# Varying a minibinder against PaaZ

The target is the bifunctional protein PaaZ.

Target sequence: MSTVPTVEQRGLWFEEFEEGTTYLHRPGRTVTEADNTMFTTQTMNTQPLHLDAAWAAEQPGFRGERLVNSMFTLSTVVGLSVSQLTLGTIVANLGFTSVTFPSPMFHGDTLYAETLCVSTRLSSSRPGQGIVELRHTGRNQDGTVVCTAVRSTLVQCRPTGGGS

Starting binder: GEEGFNELQWLQFFEQIQQEADEVIIELLGKDKESEFKIKQPFYDDETGLVVVVADVTVKVRADGPYSFTFNFREATDDDN

Modelled complex:
Amino acid sequence: MSTVPTVEQRGLWFEEFEEGTTYLHRPGRTVTEADNTMFTTQTMNTQPLHLDAAWAAEQPGFRGERLVNSMFTLSTVVGLSVSQLTLGTIVANLGFTSVTFPSPMFHGDTLYAETLCVSTRLSSSRPGQGIVELRHTGRNQDGTVVCTAVRSTLVQCRPTGGGS
Amino acid sequence: GEEGFNELQWLQFFEQIQQEADEVIIELLGKDKESEFKIKQPFYDDETGLVVVVADVTVKVRADGPYSFTFNFREATDDDN
């Protein structure tokens, strides 16, 4: 009986993060009105700005369009980084230090994410783990920055050998 | 130090910021004005119950379209408790 070699998808171990490197995440994610409506209602936000197309069409600004909820944008930017950077290797989100939304998103826009590794250091209190400071940037299809977020994460160091 | 904040606190904080910002955005629509306001959100240490970090959020809304939120986090002071 033969065993087929396998490679498991994972994010980076602590040692694999390179300070000053920007990781470009793909694919992008097109935002739909269903996304915006579901997120906004799931968080109990009933503001017509995101939900009411008839109301929005009567308003000046944003060309009469519903505005994509910025917290959906933030969540998606972080989520787009997961498969490449943190899947199976993150221990904890230690918190955000700065979050900005310089430009709006609208239905039909496509969100692309990139992440800069700002700094790394071994944890002083958690053996086998390190702290990685990440700056996430979300851009739309035109390259316009729609979101930035700086956060620190606790990341697992590369496992030592020994087990099966 | 290296312990993360409760994720529920982050979710509640982001939800509050978005809802308050929405109210200001709606108020400024169609006006030839900019507005700026601040929201203060404390974050508590689960063991002590004390505020350890405060988010000072600046919301800027421009009359001609795009808006932004800027989050500035600081260590709590005695006045925050």

All structures and binding outcomes here are computed predictions, not measurements.

Trial 1. What does E15→N + P66→T + F71→I do to the starting binder? Its E15 rests on target T43, P66 on target P104, and F71 on target S98, V99 and F101. Prediction: Binding is improved, and all three changes carry forward. Binder I71 lies against target F96 and T97, its backbone pairing with T97 instead of V99, while binder Q18 gains hydrogen bonds. The strand may fit better in this alignment, though no single change can be credited.

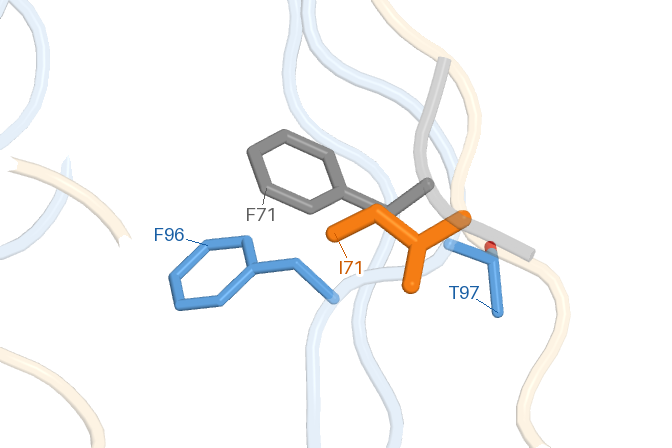
F71→I beside target F96 and T97, with the old side chain gray, the new one orange and target residues blue. Each close-up shows one of several predicted models, with close polar atoms joined by dashes; some don't hold up in repeat predictions, and the text doesn't count them.

Trial 2. How does F5→H + S68→Y + I71→W compare with the best design so far? Binder F5 grazes target N93, S68 touches target T100, and I71 meets target F96 and T97. Prediction: It underperforms badly in silico and is dropped. Binder H5 has no stable partner, Y68 stays on target T100, and W71 spreads across target F96 through V99. Tryptophan may be too bulky for this strand, but the contacts show no clear cause.

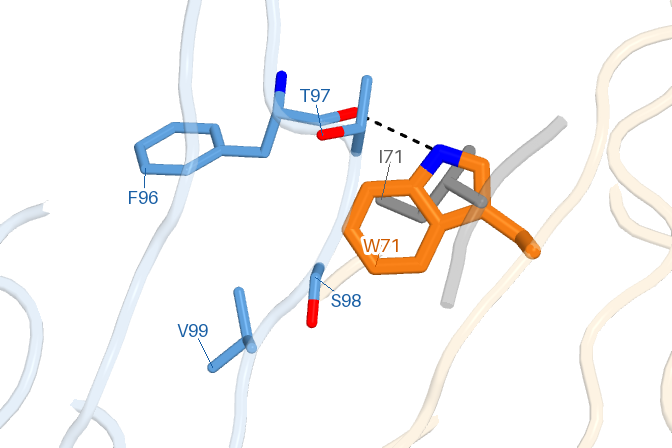
I71→W with target F96, T97, S98 and V99.

Trial 3. What follows from E2→L + D22→M + I25→V? Binder loop residue E2 forms a salt bridge with target R121. In the binder helix, D22 hydrogen-bonds to target N45 and H50, and I25 touches target L49 and F62. Prediction: The effect is strongly negative, so nothing is kept. The binder shifts, its L2 has no lasting contact, and V25 only brushes target F62. Methionine cannot reproduce the hydrogen bonds of aspartate, which plausibly contributes.

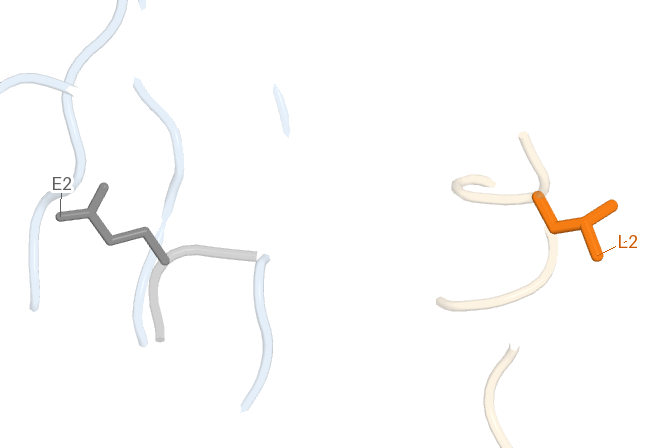
E2→L, with no target residue near enough to draw.

Trial 4. Where does Q18→E + F69→R + F73→I lead? Binder helix residue Q18 hydrogen-bonds to target N45, N69 and S70. On the binder strand, F69 meets target M71 and V99, and F73 grazes target F96. Prediction: Binding is reduced, and the variant is set aside. Binder E18 bonds to target H50, R69 pairs with target F101, and I73 with target T97. Placing two new charges in the interface may cost more than these bonds return.

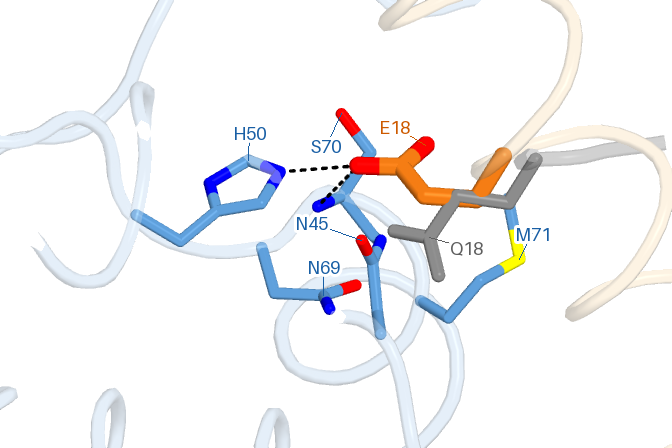
Q18→E among target N45, H50, N69, S70 and M71.

Trial 5. What about E2→I + L29→Y + T66→Y? Binder E2 bonds to target R121 and S123 through S125, helix residue L29 touches target P60 and F62, and T66 touches target P102 and S103. Prediction: The changes are expected to reduce affinity sharply and are discarded. The binder cannot be placed reliably, so there are no trustworthy contacts to explain the result.

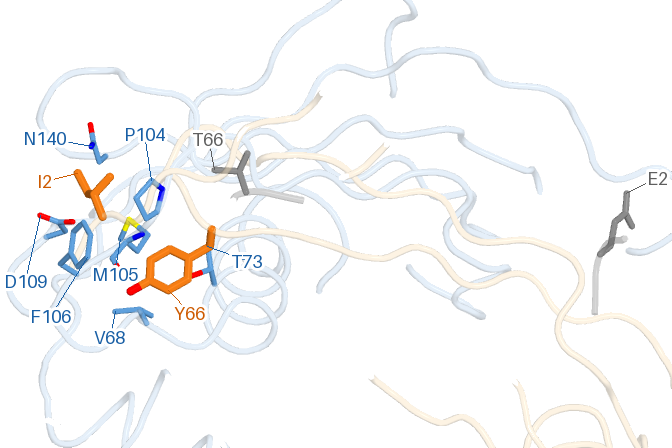
E2→I and T66→Y laid onto the earlier pose, with target residues including V68, P104, M105 and F106.

Trial 6. How does E2→L + L29→A + F69→M fare? Binder E2 and L29 have the contacts just described, and F69 lies on target M71 and V99. Prediction: It outperforms the best design so far by a wide margin in silico and takes its place. In a shifted pose, binder M69 pairs with target F101, A29 retains target F62, and L2 skims target L94 and F96. Binder E7 gains a hydrogen bond to target N93, and F14 reaches target V99. The benefit probably reflects this overall reseating, since E2→L also appears in the unfavorable trial 3.

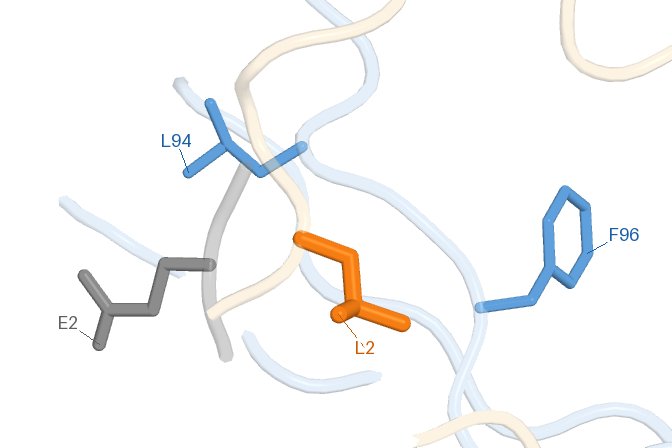
E2→L near target L94 and F96.

Trial 7. What happens with E7→L + Y67→F + S68→T? Binder E7 hydrogen-bonds to target N93 and Y67 to target S70, while S68 rests on target P102. Prediction: Binding is greatly reduced, and the trial 6 design stays. Binder L7 loses steady contact, F67 pairs with target F101, and T68 moves to target T100. Removing two hydrogen-bonding groups may let the strand slip along its partner.

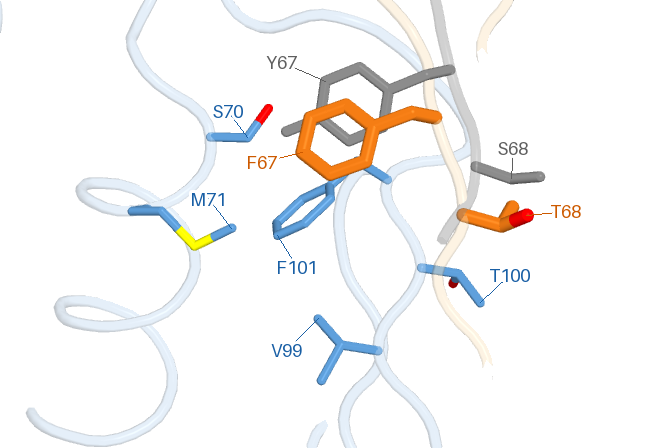
Y67→F and S68→T with target S70, M71, V99, T100 and F101.

Trial 8. What comes of E3→P + I17→W + F73→K? Binder loop residue E3 touches target L94, helix residue I17 grazes target M71, and F73 covers target F96 and T97. Prediction: The set is highly damaging in silico and is not kept. Binder W17 settles on target M71, but the pose moves, P3 disengages, and K73 bonds to the backbone of target L94. Lost nonpolar packing and backbone pairing at position 73 are a likely cost.

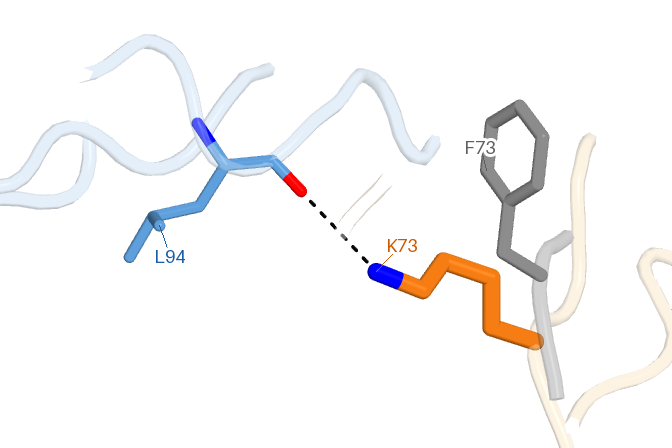
F73→K beside target L94.

Trial 9. Does Q18→E + I25→L + R62→K alter binding? Binder Q18 lies against target N69 and M71 and bonds to the backbone of target S70. Binder I25 touches target L49, and strand residue R62 bonds to the backbone of target P102. Prediction: Expected affinity falls steeply, and the changes are dropped. Binder L25 and K62 keep those partners, whereas E18 switches its bond to target H50. Glutamate adds charge and lacks glutamine's hydrogen-bond donor, either of which could matter.

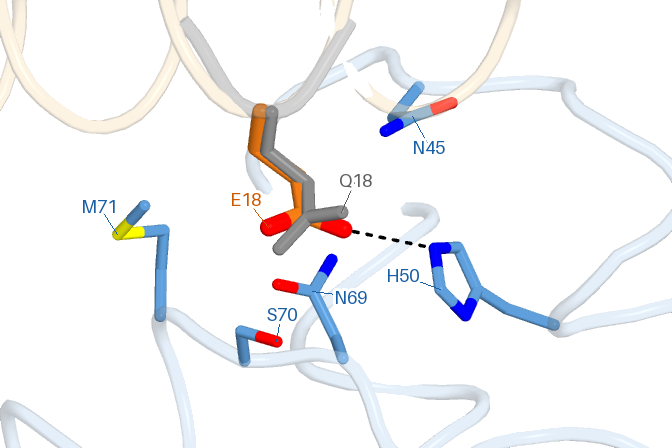
Q18→E with target N45, H50, N69, S70 and M71.

Trial 10. What is the effect of F14→L + Q18→E + F73→I? Binder helix residue F14 nestles among target M71, L74, F96 and V99, with Q18 at target S70 and F73 at target F96 and T97. Prediction: The effect is strongly negative, and nothing carries forward. Binder L14 no longer reaches target L74 or V99, E18 again turns to target H50, and I73 preserves its contacts. An underfilled hydrophobic patch may add to a penalty from glutamate.

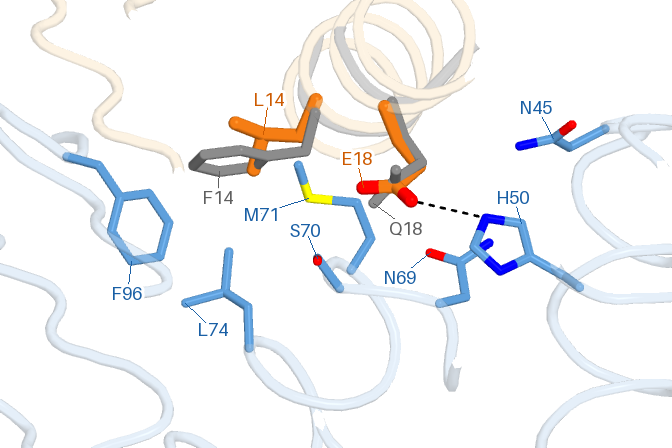
Q18→E and F14→L with target residues including H50, S70, M71, L74 and F96.

Trial 11. How does the binder respond to K33→A + N72→I + F73→I? Its loop residue K33 has no regular partner, N72 hydrogen-bonds to target S98, and F73 sits on target F96 and T97. Prediction: Binding is essentially unchanged, so the best design so far stands. Binder A33 stays clear of the target, I72 loses the hydrogen bond, and I73 keeps both packing and backbone pairing. Unless effects cancel, all three changes appear tolerated.

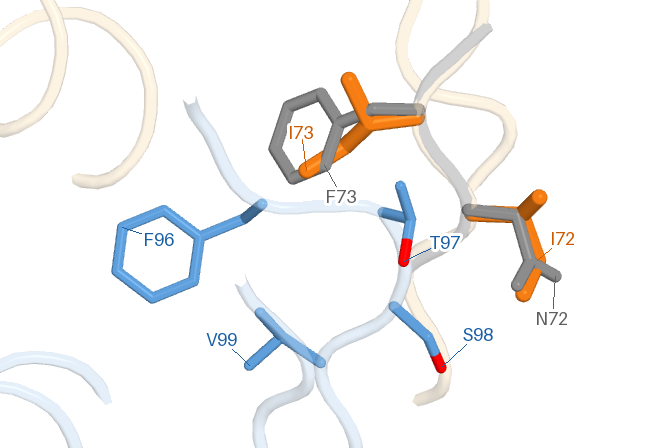
F73→I and N72→I along target F96, T97, S98 and V99.

Trial 12. What does Q18→V + G65→F + F73→I bring? Binder Q18 bonds to the backbone of target S70, strand residue G65 skims target F62 and L67, and F73 pairs with target T97. Prediction: The variant underperforms heavily in silico and is discarded. Binder V18 touches only target M71, F65 meets target G61 and F62, and I73 loses target T97. Valine cannot supply the polar bond, and a ring replacing glycine may disturb the strand.

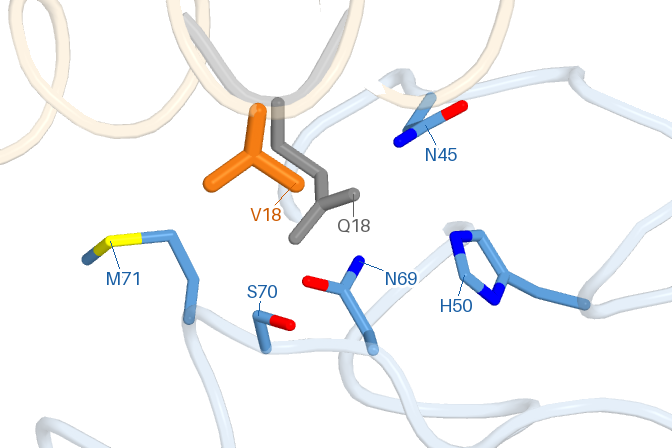
Q18→V among target N45, H50, N69, S70 and M71.

Trial 13. What if the changes are A29→L + Y67→F + F73→M? Binder A29 touches target F62, Y67 bonds to target S70, and F73 lies on target F96 and T97. Prediction: They are expected to reduce affinity and are not kept. Binder L29 adds target W55 and Q59, but M73 only brushes target F96. Binder F67 pairs with target F101, as in trial 7, suggesting that the tyrosine hydroxyl helps align the strand.

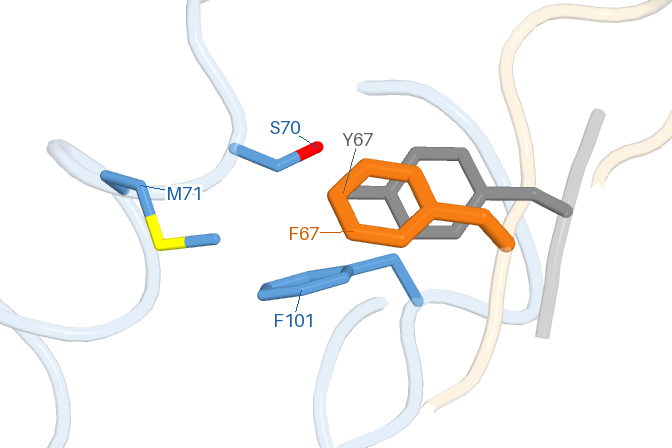
Y67→F with target S70, M71 and F101.

Trial 14. How does D64→L + T66→Y + S68→V turn out? Binder loop residue D64 touches target G61, while T66 and S68 rest on target P104 and P102, respectively. Prediction: The effect is negative, leaving the best design so far in place. Binder L64 makes only glancing contact, V68 keeps its partner, and Y66 adds target R63 and F106. Binder R62 and N72 lose their hydrogen bonds, so fitting the larger ring may compromise neighboring contacts.

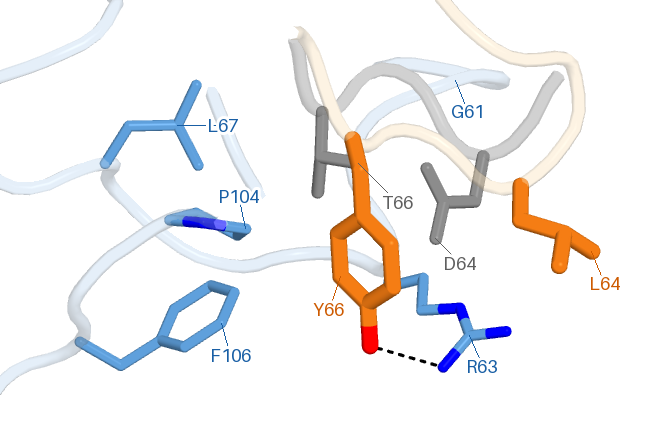
T66→Y and D64→L with target G61, R63, L67, P104 and F106.

Trial 15. What results from Q18→E + R62→K + F73→I? These binder residues bond to the target backbone at S70, P102 and T97, respectively. Prediction: Binding is much reduced, and the set is dropped. Binder K62 and I73 preserve their bonds, while E18 again trades target S70 for H50. Glutamate is the likeliest cause, since every variant carrying it underperforms, although it is never tested alone.

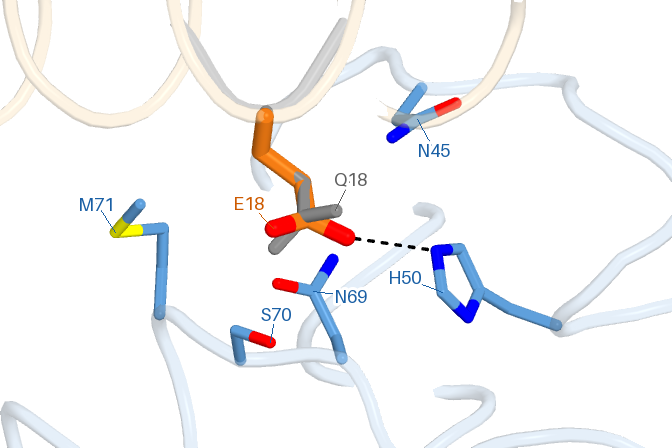
Q18→E beside target N45, H50, N69, S70 and M71.

Trial 16. Where does E3→H + I25→Y + I26→V leave the binder? Its E3 touches target L94, I25 touches target L49, and helix residue I26 fits against target Q47, P48, L49 and W55. Prediction: It underperforms in silico, and the changes are set aside. Binder H3 only grazes its partner and Y25 adds target F62, but V26 retains just target W55. Valine may be too short to fill this hollow.

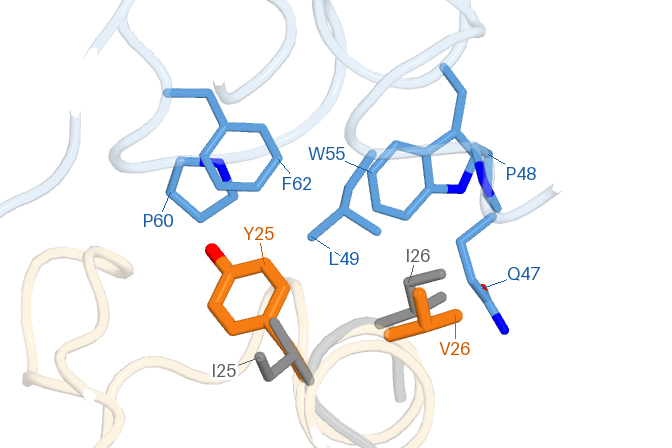
I26→V and I25→Y with target Q47, P48, L49, W55, P60 and F62.

Trial 17. What does E3→W + Q19→T + F73→W do? Binder E3 touches target L94, helix residue Q19 bonds to the backbone of target T43, and F73 pairs with target T97. Prediction: The combination is severely damaging in silico and is not kept. The pose shifts, leaving binder W3 without a stable partner, T19 skimming target Q47, and W73 at target G95 and F96. Threonine is probably too short for the old bond, and tryptophan may displace the strand's end.

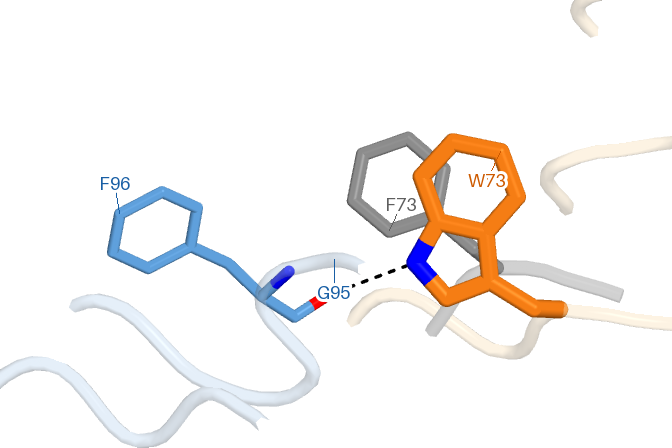
F73→W near target G95 and F96.

The best design overall comes from trial 6 and far outperforms the start in silico, with a confidently predicted interface. It carries E2→L + E15→N + L29→A + P66→T + F69→M + F71→I.

Final binder: GLEGFNELQWLQFFNQIQQEADEVIIELAGKDKESEFKIKQPFYDDETGLVVVVADVTVKVRADGTYSMTINFREATDDDN

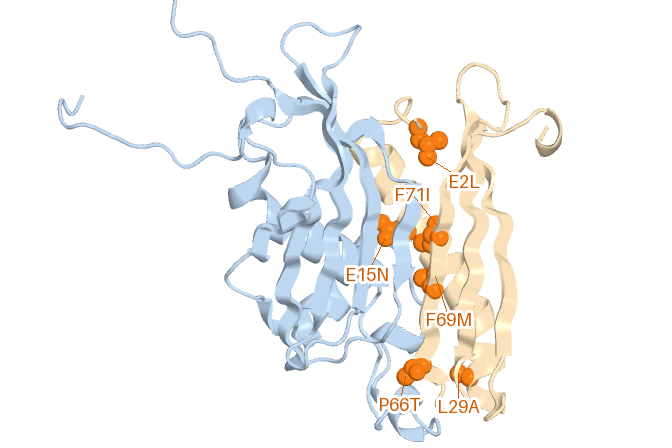
The final complex, with the target pale blue, the binder pale orange and side chains that differ from the start as orange spheres.

The predictions favor a binder that meets PaaZ with a helix and a paired strand, though each preference is inferred from grouped changes. On the helix, they favor a large hydrophobic F14 against target M71, L74, F96 and V99, and I26 against target P48, L49 and W55. A small alanine suffices at position 29. The helix also needs polar groups: E7 for target N93, a neutral Q18 for the backbone of target S70, Q19 for that of target T43, and D22 for target N45 and H50.

On the strand, the predictions favor nonpolar M69, I71 and F73, their backbones paired with target F101, V99 and T97, with the binder's Y67 hydroxyl bonded to target S70. Isoleucine can be tolerated at position 73. They disfavor variants with glutamate or valine at binder position 18, smaller side chains at 14 or 26, phenylalanine at 67, tryptophan at 71, or lysine, methionine or tryptophan at 73. Extra contacts from a bulkier side chain are no assurance of better predicted binding, especially when hydrogen bonds or strand pairing are lost.